Interviewer: How does a small helical binder hold a site made largely of loop and strand, where nonpolar side chains lie among backbone groups that need hydrogen bonds? The target is a DNA-binding CsgD family transcriptional regulator from Streptomyces, possibly just one domain of it.

The target sequence is MTRAGIFVENQLALLGIRYLLDAEADIQVAFAASTPFAVAPGSVDCLVLDRGLLGELPPAVPAARTVLLTRGPEPGSERTGATLPLDDAPLLLVDAIRRVAAPGPAPVRQGVATLSPREREVLGHLVEGCTHDQAARRIGISQHTVDTYVKRIRSKLGAHNKAQLVRAALTIP

The starting binder is SRAERIRALQKLSLRLYKSPEFTEAEHAEIAQLGTDLNPKVTRGILTDADLDYFRREWEEIASRPR

Predicted starting complex, target first:
């Protein structure tokens, strides 16, 4: 059970993140607030934090255990455990929480089996050497949708380039 | 409103926690009260008696002789 705390100033985003995380049986939302408050050390395993609130919190949770949400890509110089644009949170946030909340044991590499059926289908085409456009045509979806699935696959497999992605696909059941 | 009172308590906790005038033990007490309050806020089970309790507890810490 991963205990997550959420500080996000935008109320609609806060509700959306609550909804997203409540769907996950292994994640407990310990608190969700738009106003920062003092948090005891060790009370949560992970903090999800809006970049705008970063300067208002005492460092009760290590930066390595923090997922920073930003307004856009290329978020900044903070040394948080993960940083992602808020727009990517529906796709990436759950996996980011799992990564930063479990640094002690070697992370269990997320295998192909943790991918959705569509993610597995997209990955299969990429391993065969398809471009994103070719994969999109073969599956019958837009290239933008393929790009979204590739972002999810890269996050889940911890792969930052094609070589790493192919390697992960070939070494994980 | 109730929402405003909750926000005021949350801000109070953070202001006290950031204050350098408190001991390490007092900072721990301040933070623990916030950790006790905010799950109740999140679950929607916070009562008016709870609000009074947490305000009094933080005010008690703030009033201690230095």
């Amino acid at each position: 059970m991963t205990r997550a705390g959420i500080f996000v100033e935008n109320q609609l985003a806060l509700l959306g993140i609550r909804y997203l995380l409540d769907a996950e049986a292994d994640i407990q939302v310990a608190f969700a607030a738009s106003t920062p408050f003092a948090v005891a050390p060790g009370s949560v395993d992970c903090l999800v934090l809006d970049r705008g609130l970063l300067g208002e919190l005492p460092p009760a949770v290590p930066a390595a255990r923090t997922v920073l949400l930003t307004r856009g890509p290329e978020p900044g110089s903070e040394r948080t455990g993960a940083t992602l644009p808020l727009d990517d949170a529906p796709l990436l946030l759950v996996d980011a929480i799992r990564r930063v909340a479990a640094p002690g044991p070697a992370p269990v590499r997320q295998g192909v089996a943790t991918l959705s059926p569509r993610e597995r289908e997209v990955l299969g085409h990429l391993v065969e050497g398809c471009t994103h456009d070719q994969a999109a045509r073969r599956i019958g979806i837009s290239q933008h949708t393929v790009d979204t699935y590739v972002k999810r696959i890269r996050s889940k497999l911890g792969a930052h380039n094609k070589a790493q992605l192919v390697r992960a696909a070939l070494t994980i059941p | 409103s109730r929402a405003e009172r909750i926000r005021a308590l949350q801000k109070l906790s953070l202001r006290l926690y950031k204050s350098p005038e408190f001991t390490e033990a007092e900072h721990a007490e301040i933070a623990q009260l916030g950790t006790d309050l905010n799950p109740k806020v999140t679950r929607g089970i916070l009562t008016d008696a709870d609000l009074d309790y947490f305000r009094r507890e933080w005010e008690e810490i703030a009033s201690r002789p230095r």

Designer: All the structures and binding outcomes here are predictions, with no measured affinity behind them. The binder uses two helices. On the first, Q10, K11, L14 and Y17 lie against the target loop running from T35 to A38, while S13 and K18 hydrogen bond to the backbone of target A38 and E56, respectively. On the second, A31 meets target A40, N38 meets target F37, and binder T35 and T42 hydrogen bond to the backbone of target A40 and A32. This design is our reference until a mutant outranks it.

Interviewer: Is G34->A better, worse or the same as the reference for binding?

Designer: Worse, by prediction. G34, on the second helix, only grazes target F37 and A38, and the alanine mutant has no reliable placement on the target. Alanine usually suits a helix, and the contacts don't explain why it fails here.

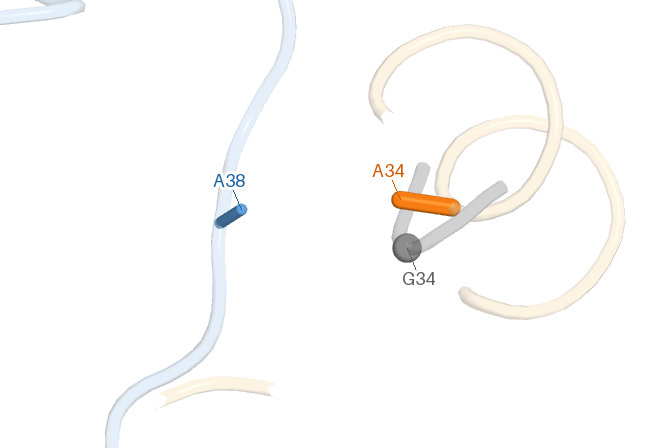
G34->A laid onto the reference pose near target A38, with the old side chain gray, the new one orange and target residues blue. Each close-up shows one of several predicted models, with close polar atoms joined by dashes; the description keeps to bonds found in a majority of the models.

Interviewer: What would you expect from S13->L?

Designer: Expect weaker binding, likely. Serine hydrogen bonds to the backbone of target A38. Leucine is bulkier and cannot make that bond, which may be why no dependable pose emerges.

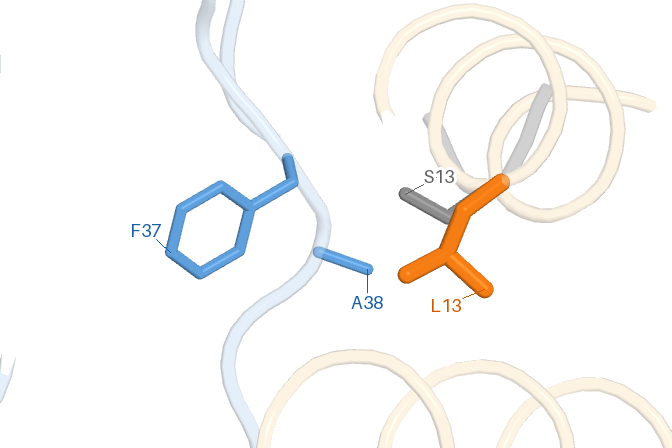
S13->L beside target F37 and A38.

Interviewer: Consider Q10->E. Does it raise, lower or preserve binding?

Designer: It lowers predicted binding. Q10 rests on target T35 and F37, and with glutamate the placement becomes uncertain. The shape hardly changes, so a charge beside the aromatic ring, or the loss of the amide, may be responsible.

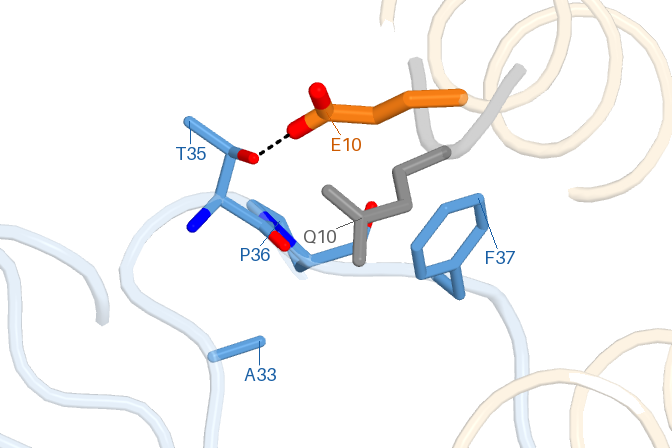
Q10->E with target A33, T35, P36 and F37.

Interviewer: How does A31->I compare with the reference?

Designer: It is predicted to be worse. The alanine methyl fits against target A40, whereas the isoleucine mutant finds no convincing pose. I infer that the helix runs too close to the loop for a larger, branched side chain.

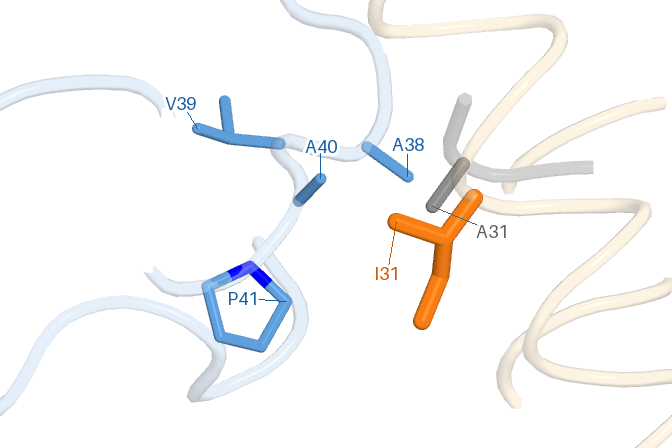
A31->I with target A38, V39, A40 and P41.

Interviewer: What should we expect with R43->M?

Designer: Expect roughly unchanged binding. R43, on the second helix, just brushes target Q28, and methionine makes no lasting contact. The charge seems to matter little at this edge, and the reference stays.

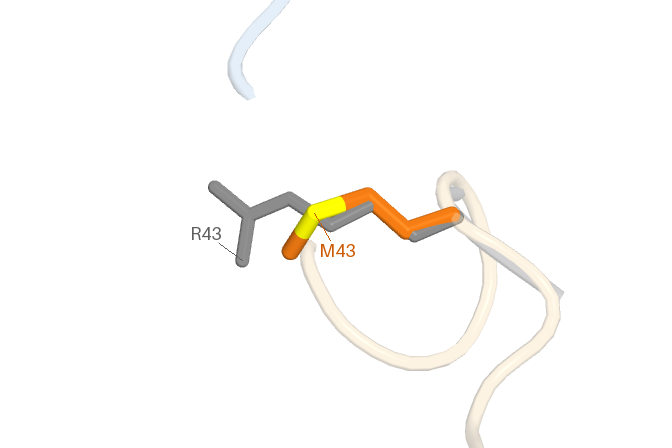
R43->M, with the old binder laid onto the new pose and no target residue close enough to draw.

Interviewer: Take S13->G. Which way does binding move?

Designer: Down, in the prediction, and the pose is uncertain. Glycine cannot crowd anything, but like leucine it lacks the hydroxyl that bonds to the backbone of target A38. With both larger and smaller replacements losing, that bond looks important, though glycine may also loosen the helix.

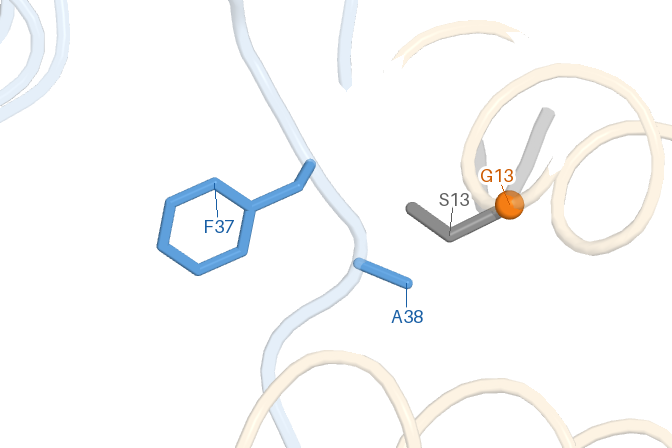
S13->G near target F37 and A38.

Interviewer: Is G34->D better, worse or the same?

Designer: Predicted worse. Glycine's light touch on target F37 and A38 gives way to no clear binding arrangement. A carboxylate would be costly to strip of water against those nonpolar side chains.

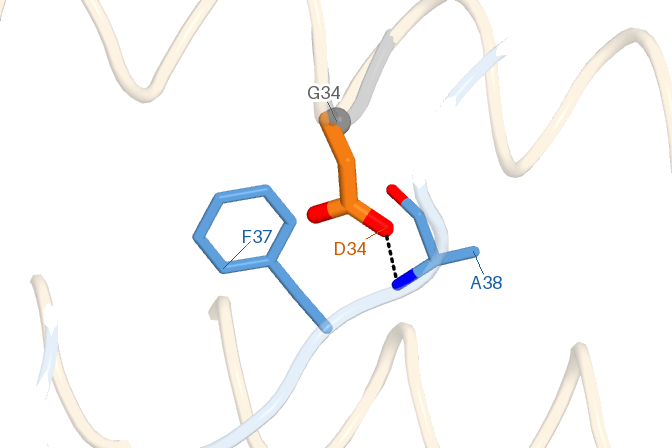
G34->D beside target F37 and A38.

Interviewer: What do you expect if we apply A31->R?

Designer: Probably weaker binding, as modelled. A long, charged side chain replaces the methyl against target A40, and the binder has no settled position. As with isoleucine, lack of room is a plausible cause.

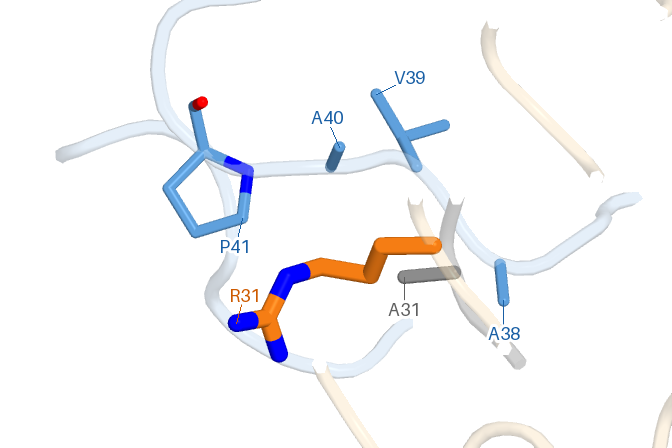
A31->R laid onto the reference pose, with target A38, V39, A40 and P41.

Interviewer: Consider A31->W/N38->F. What does the pair do to binding?

Designer: It lowers the computed binding. A31 meets target A40 and N38 meets target F37, but with aromatic rings at both positions no trustworthy pose appears. Phenylalanine might in principle stack on F37, yet either ring could crowd the interface, and this mutant cannot separate their effects.

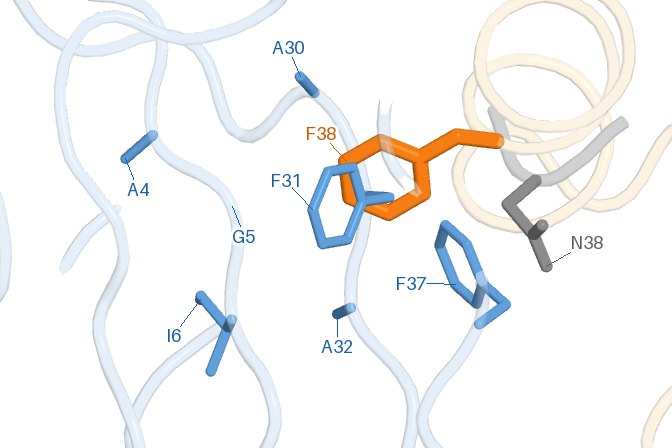
N38->F laid onto the reference pose, with target residues including F31, A32 and F37.

Interviewer: Is N38->I an improvement, a setback or neither?

Designer: A predicted setback. Asparagine lies against target F37, and isoleucine leaves the docking unresolved. An aromatic neighbor evidently doesn't guarantee that a greasier residue helps. The amide's flat shape or polarity may matter.

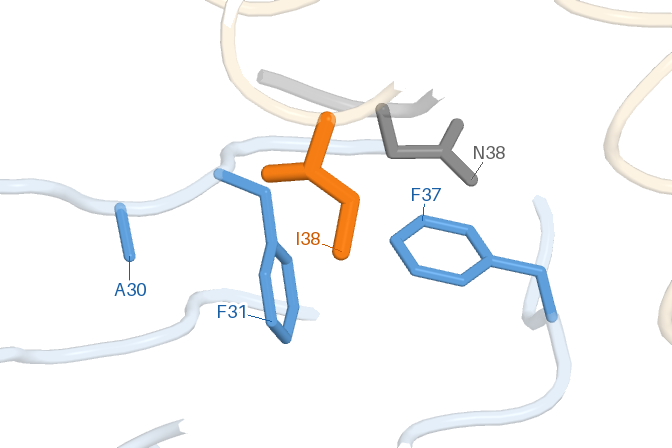
N38->I laid onto the reference pose, with target A30, F31 and F37.

Interviewer: What would you expect of Q10->I/L14->P?

Designer: Expect weaker binding, likely. Q10 covers target T35 and F37, and L14 covers target P36, F37 and E56. The mutant cannot be placed with confidence. Proline lacks the backbone NH a helix needs, making it a natural suspect, but the isoleucine may share the blame.

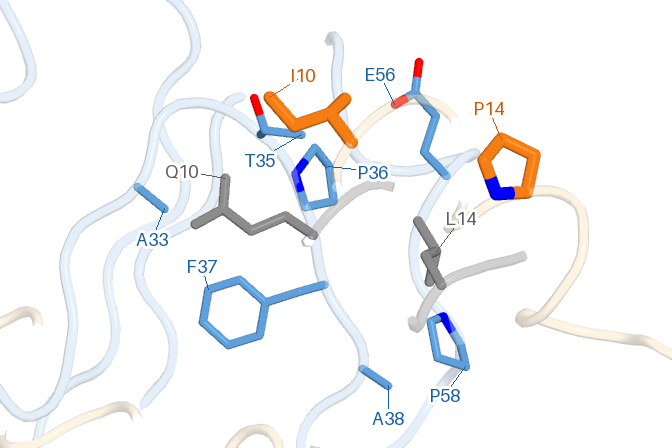
Q10->I/L14->P laid onto the reference pose, with target residues including T35, P36, F37 and E56.

Interviewer: Does N38->D raise, lower or preserve binding?

Designer: It lowers it, according to the prediction, and no firm pose replaces the contact with target F37. Aspartate keeps asparagine's outline but adds charge and loses a hydrogen bond donor. Together with the isoleucine result, that suggests neither shape nor hydrophobicity alone is enough here.

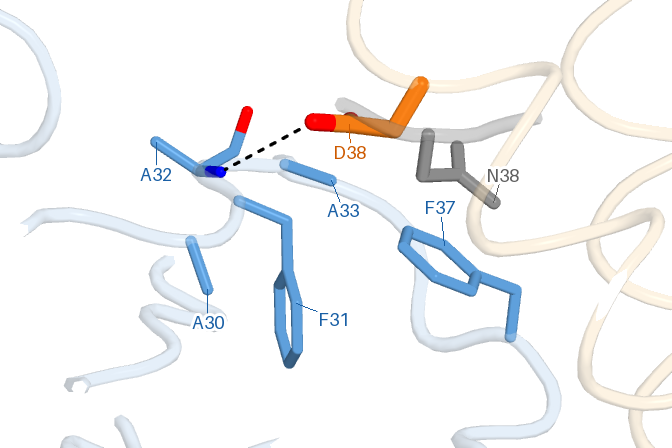
N38->D with target A30, F31, A32, A33 and F37.

Interviewer: Where does G34->E stand against the reference?

Designer: It is modelled as worse, without a credible pose. Glutamate reaches farther than aspartate, but it still puts an acid where glycine skims target F37 and A38, neither of which offers a compensating charge.

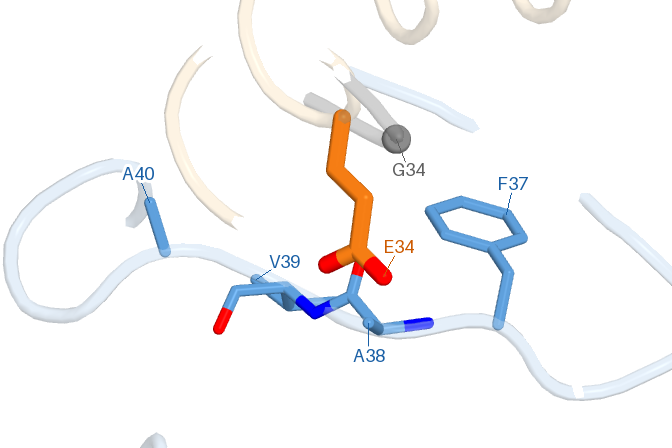
G34->E laid onto the reference pose, with target F37, A38, V39 and A40.

Interviewer: What should I expect from I30->F?

Designer: Expect binding to weaken. I30, on the second helix, has only a glancing contact with target A38, and the phenylalanine mutant's position is uncertain. So faint a contact explains little, although the ring might disturb the packing between the binder's helices.

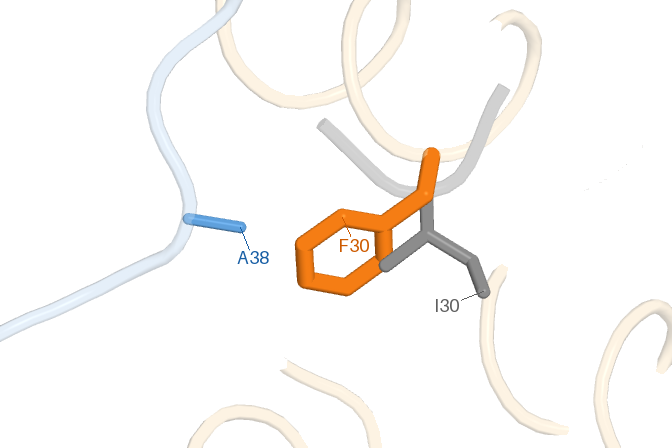
I30->F laid onto the reference pose near target A38.

Interviewer: Consider R7->E. Does binding rise, fall or hold?

Designer: It rises in the prediction. R7, early in the first helix, hardly reaches target T35, while glutamate packs against it. Threonine is uncharged, so this is no salt bridge. The closer fit may help, as may an acid near the helix's positive amino end. This mutant becomes the reference.

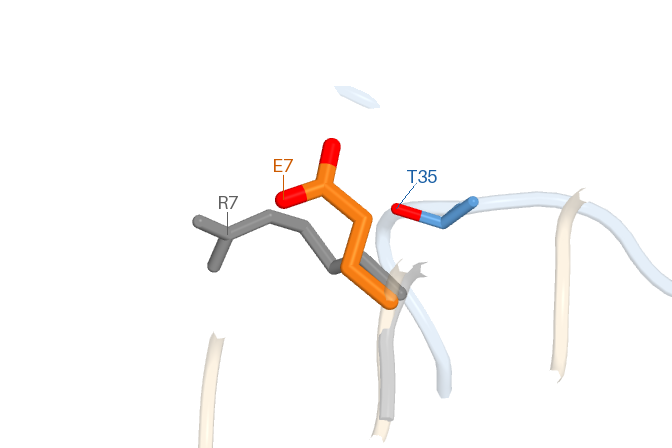
R7->E beside target T35.

Interviewer: Is L14->T/N38->S better, worse or the same?

Designer: Far worse, by prediction. In the new reference, L14 lies on target P36 and F37, and N38 also touches F37. The mutant has no reliable pose. Two smaller, hydroxyl-bearing side chains may leave the ring poorly covered, though I can't divide the loss between them.

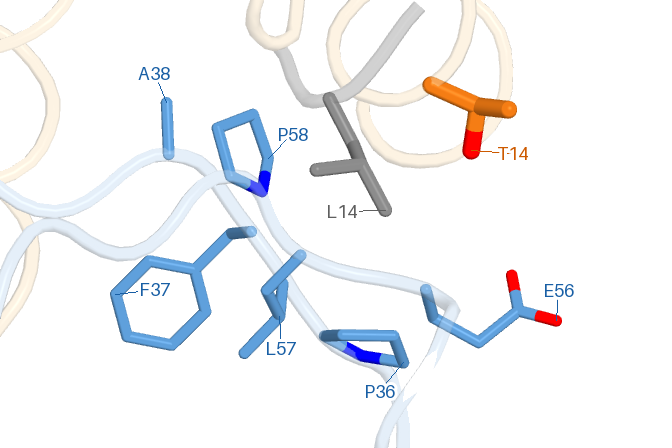
L14->T laid onto the reference pose, with target P36, F37, A38, E56, L57 and P58.

Interviewer: What would you expect with E7->Q/Q10->L?

Designer: Expect much weaker binding. Both original residues lean on target T35, with Q10 also reaching F37, and the mutant's placement is doubtful. It removes the charge at binder position 7 and the amide at 10. Either could matter, although every mutant lacking Q10 has ranked lower.

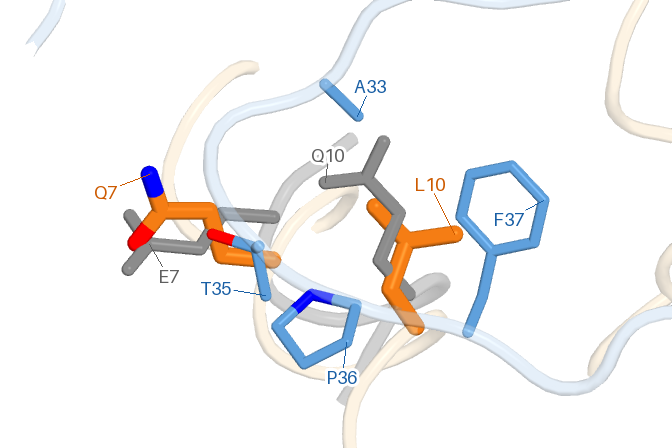
E7->Q/Q10->L with target A33, T35, P36 and F37.

Interviewer: Take P39->I. Does it raise, lower or preserve binding?

Designer: It raises predicted binding by a large margin. Proline and isoleucine both merely skim target A30 and F31, so the contacts don't account for the gain. Position 39 lies within the second helix, and removing proline may make that helix more regular, steadying binder N38 and T42. This is now the reference, carrying E7 and I39.

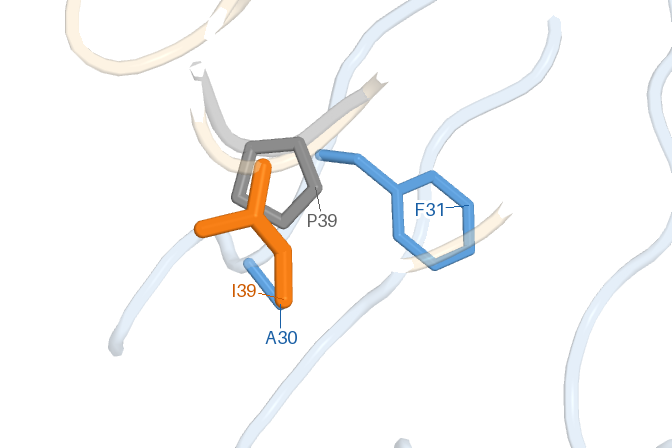
P39->I near target A30 and F31.

Interviewer: And is L14->V/G34->A better, worse or the same?

Designer: Predicted better, and both mutations are kept. In the reference, L14 contacts target P36, F37 and P58. Valine retains F37 and P58 but gives up P36, while alanine turns glycine's faint touch into packing on target F37 and A38. Binder K18 loses its hydrogen bond to the backbone of target E56, yet the design still gains.

G34->A alone lost in the starting design. The smaller valine may let the helices settle around F37 with room for the methyl, or E7 and I39 may have changed what is tolerated. Neither mutation can take the credit alone.

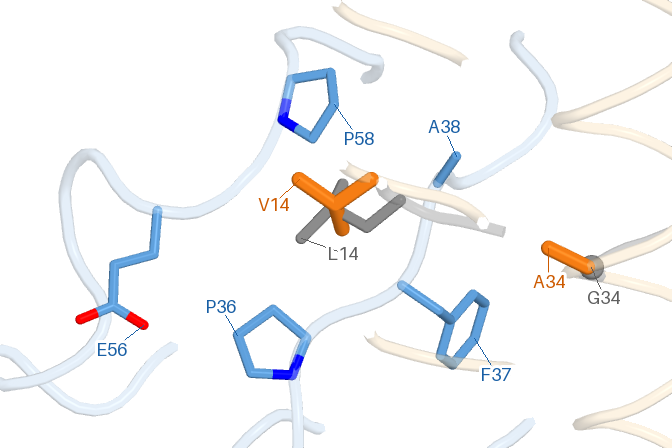
L14->V/G34->A with target P36, F37, A38, E56 and P58.

Interviewer: Which design is best overall?

Designer: The one carrying R7->E/L14->V/G34->A/P39->I. It is predicted to bind far better than the start, with a confidently modelled interface.

Its sequence is SRAERIEALQKLSVRLYKSPEFTEAEHAEIAQLATDLNIKVTRGILTDADLDYFRREWEEIASRPR

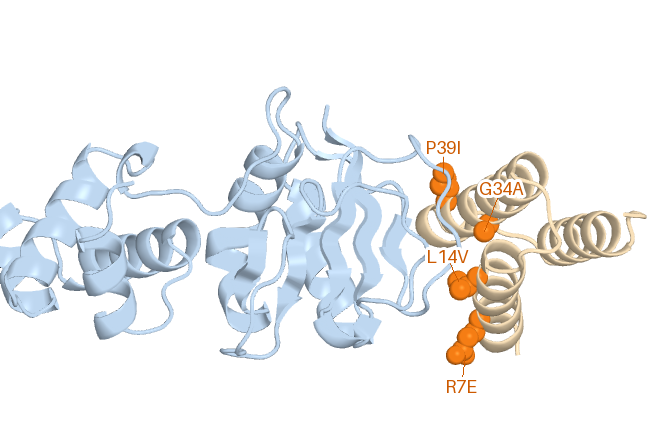
The whole final complex, with the target pale blue, the binder pale orange and side chains that differ from the start shown as orange spheres.

Interviewer: So what does this target want from a binder?

Designer: The predictions favor a close fit around target F37 and A38, supported by hydrogen bonds to the target's backbone. Binder Q10, V14, A34 and N38 surround F37, with neutral amides preferred at 10 and 38 and compact nonpolar residues working together at 14 and 34. Position 31 favors a small side chain against target A38 and A40. Binder Y17 covers target A38 and P58, while E7 and K11 rest on target T35.

A hydroxyl at binder position 13 is favored for bonding to the backbone of target A38. Binder T35 and T42 pack on target F31 and bond to the backbone of target A40 and A32, and T42's own backbone bonds to target R18, though neither threonine was varied. Isoleucine is strongly favored over proline at binder position 39, probably for the helix's sake.

The predictions argue against acids at binder positions 10, 34 and 38, bulk at 31, phenylalanine at 30, and trading the serine or the amides for greasy side chains. They also show that a mutation that loses alone can belong to a better design once other positions change.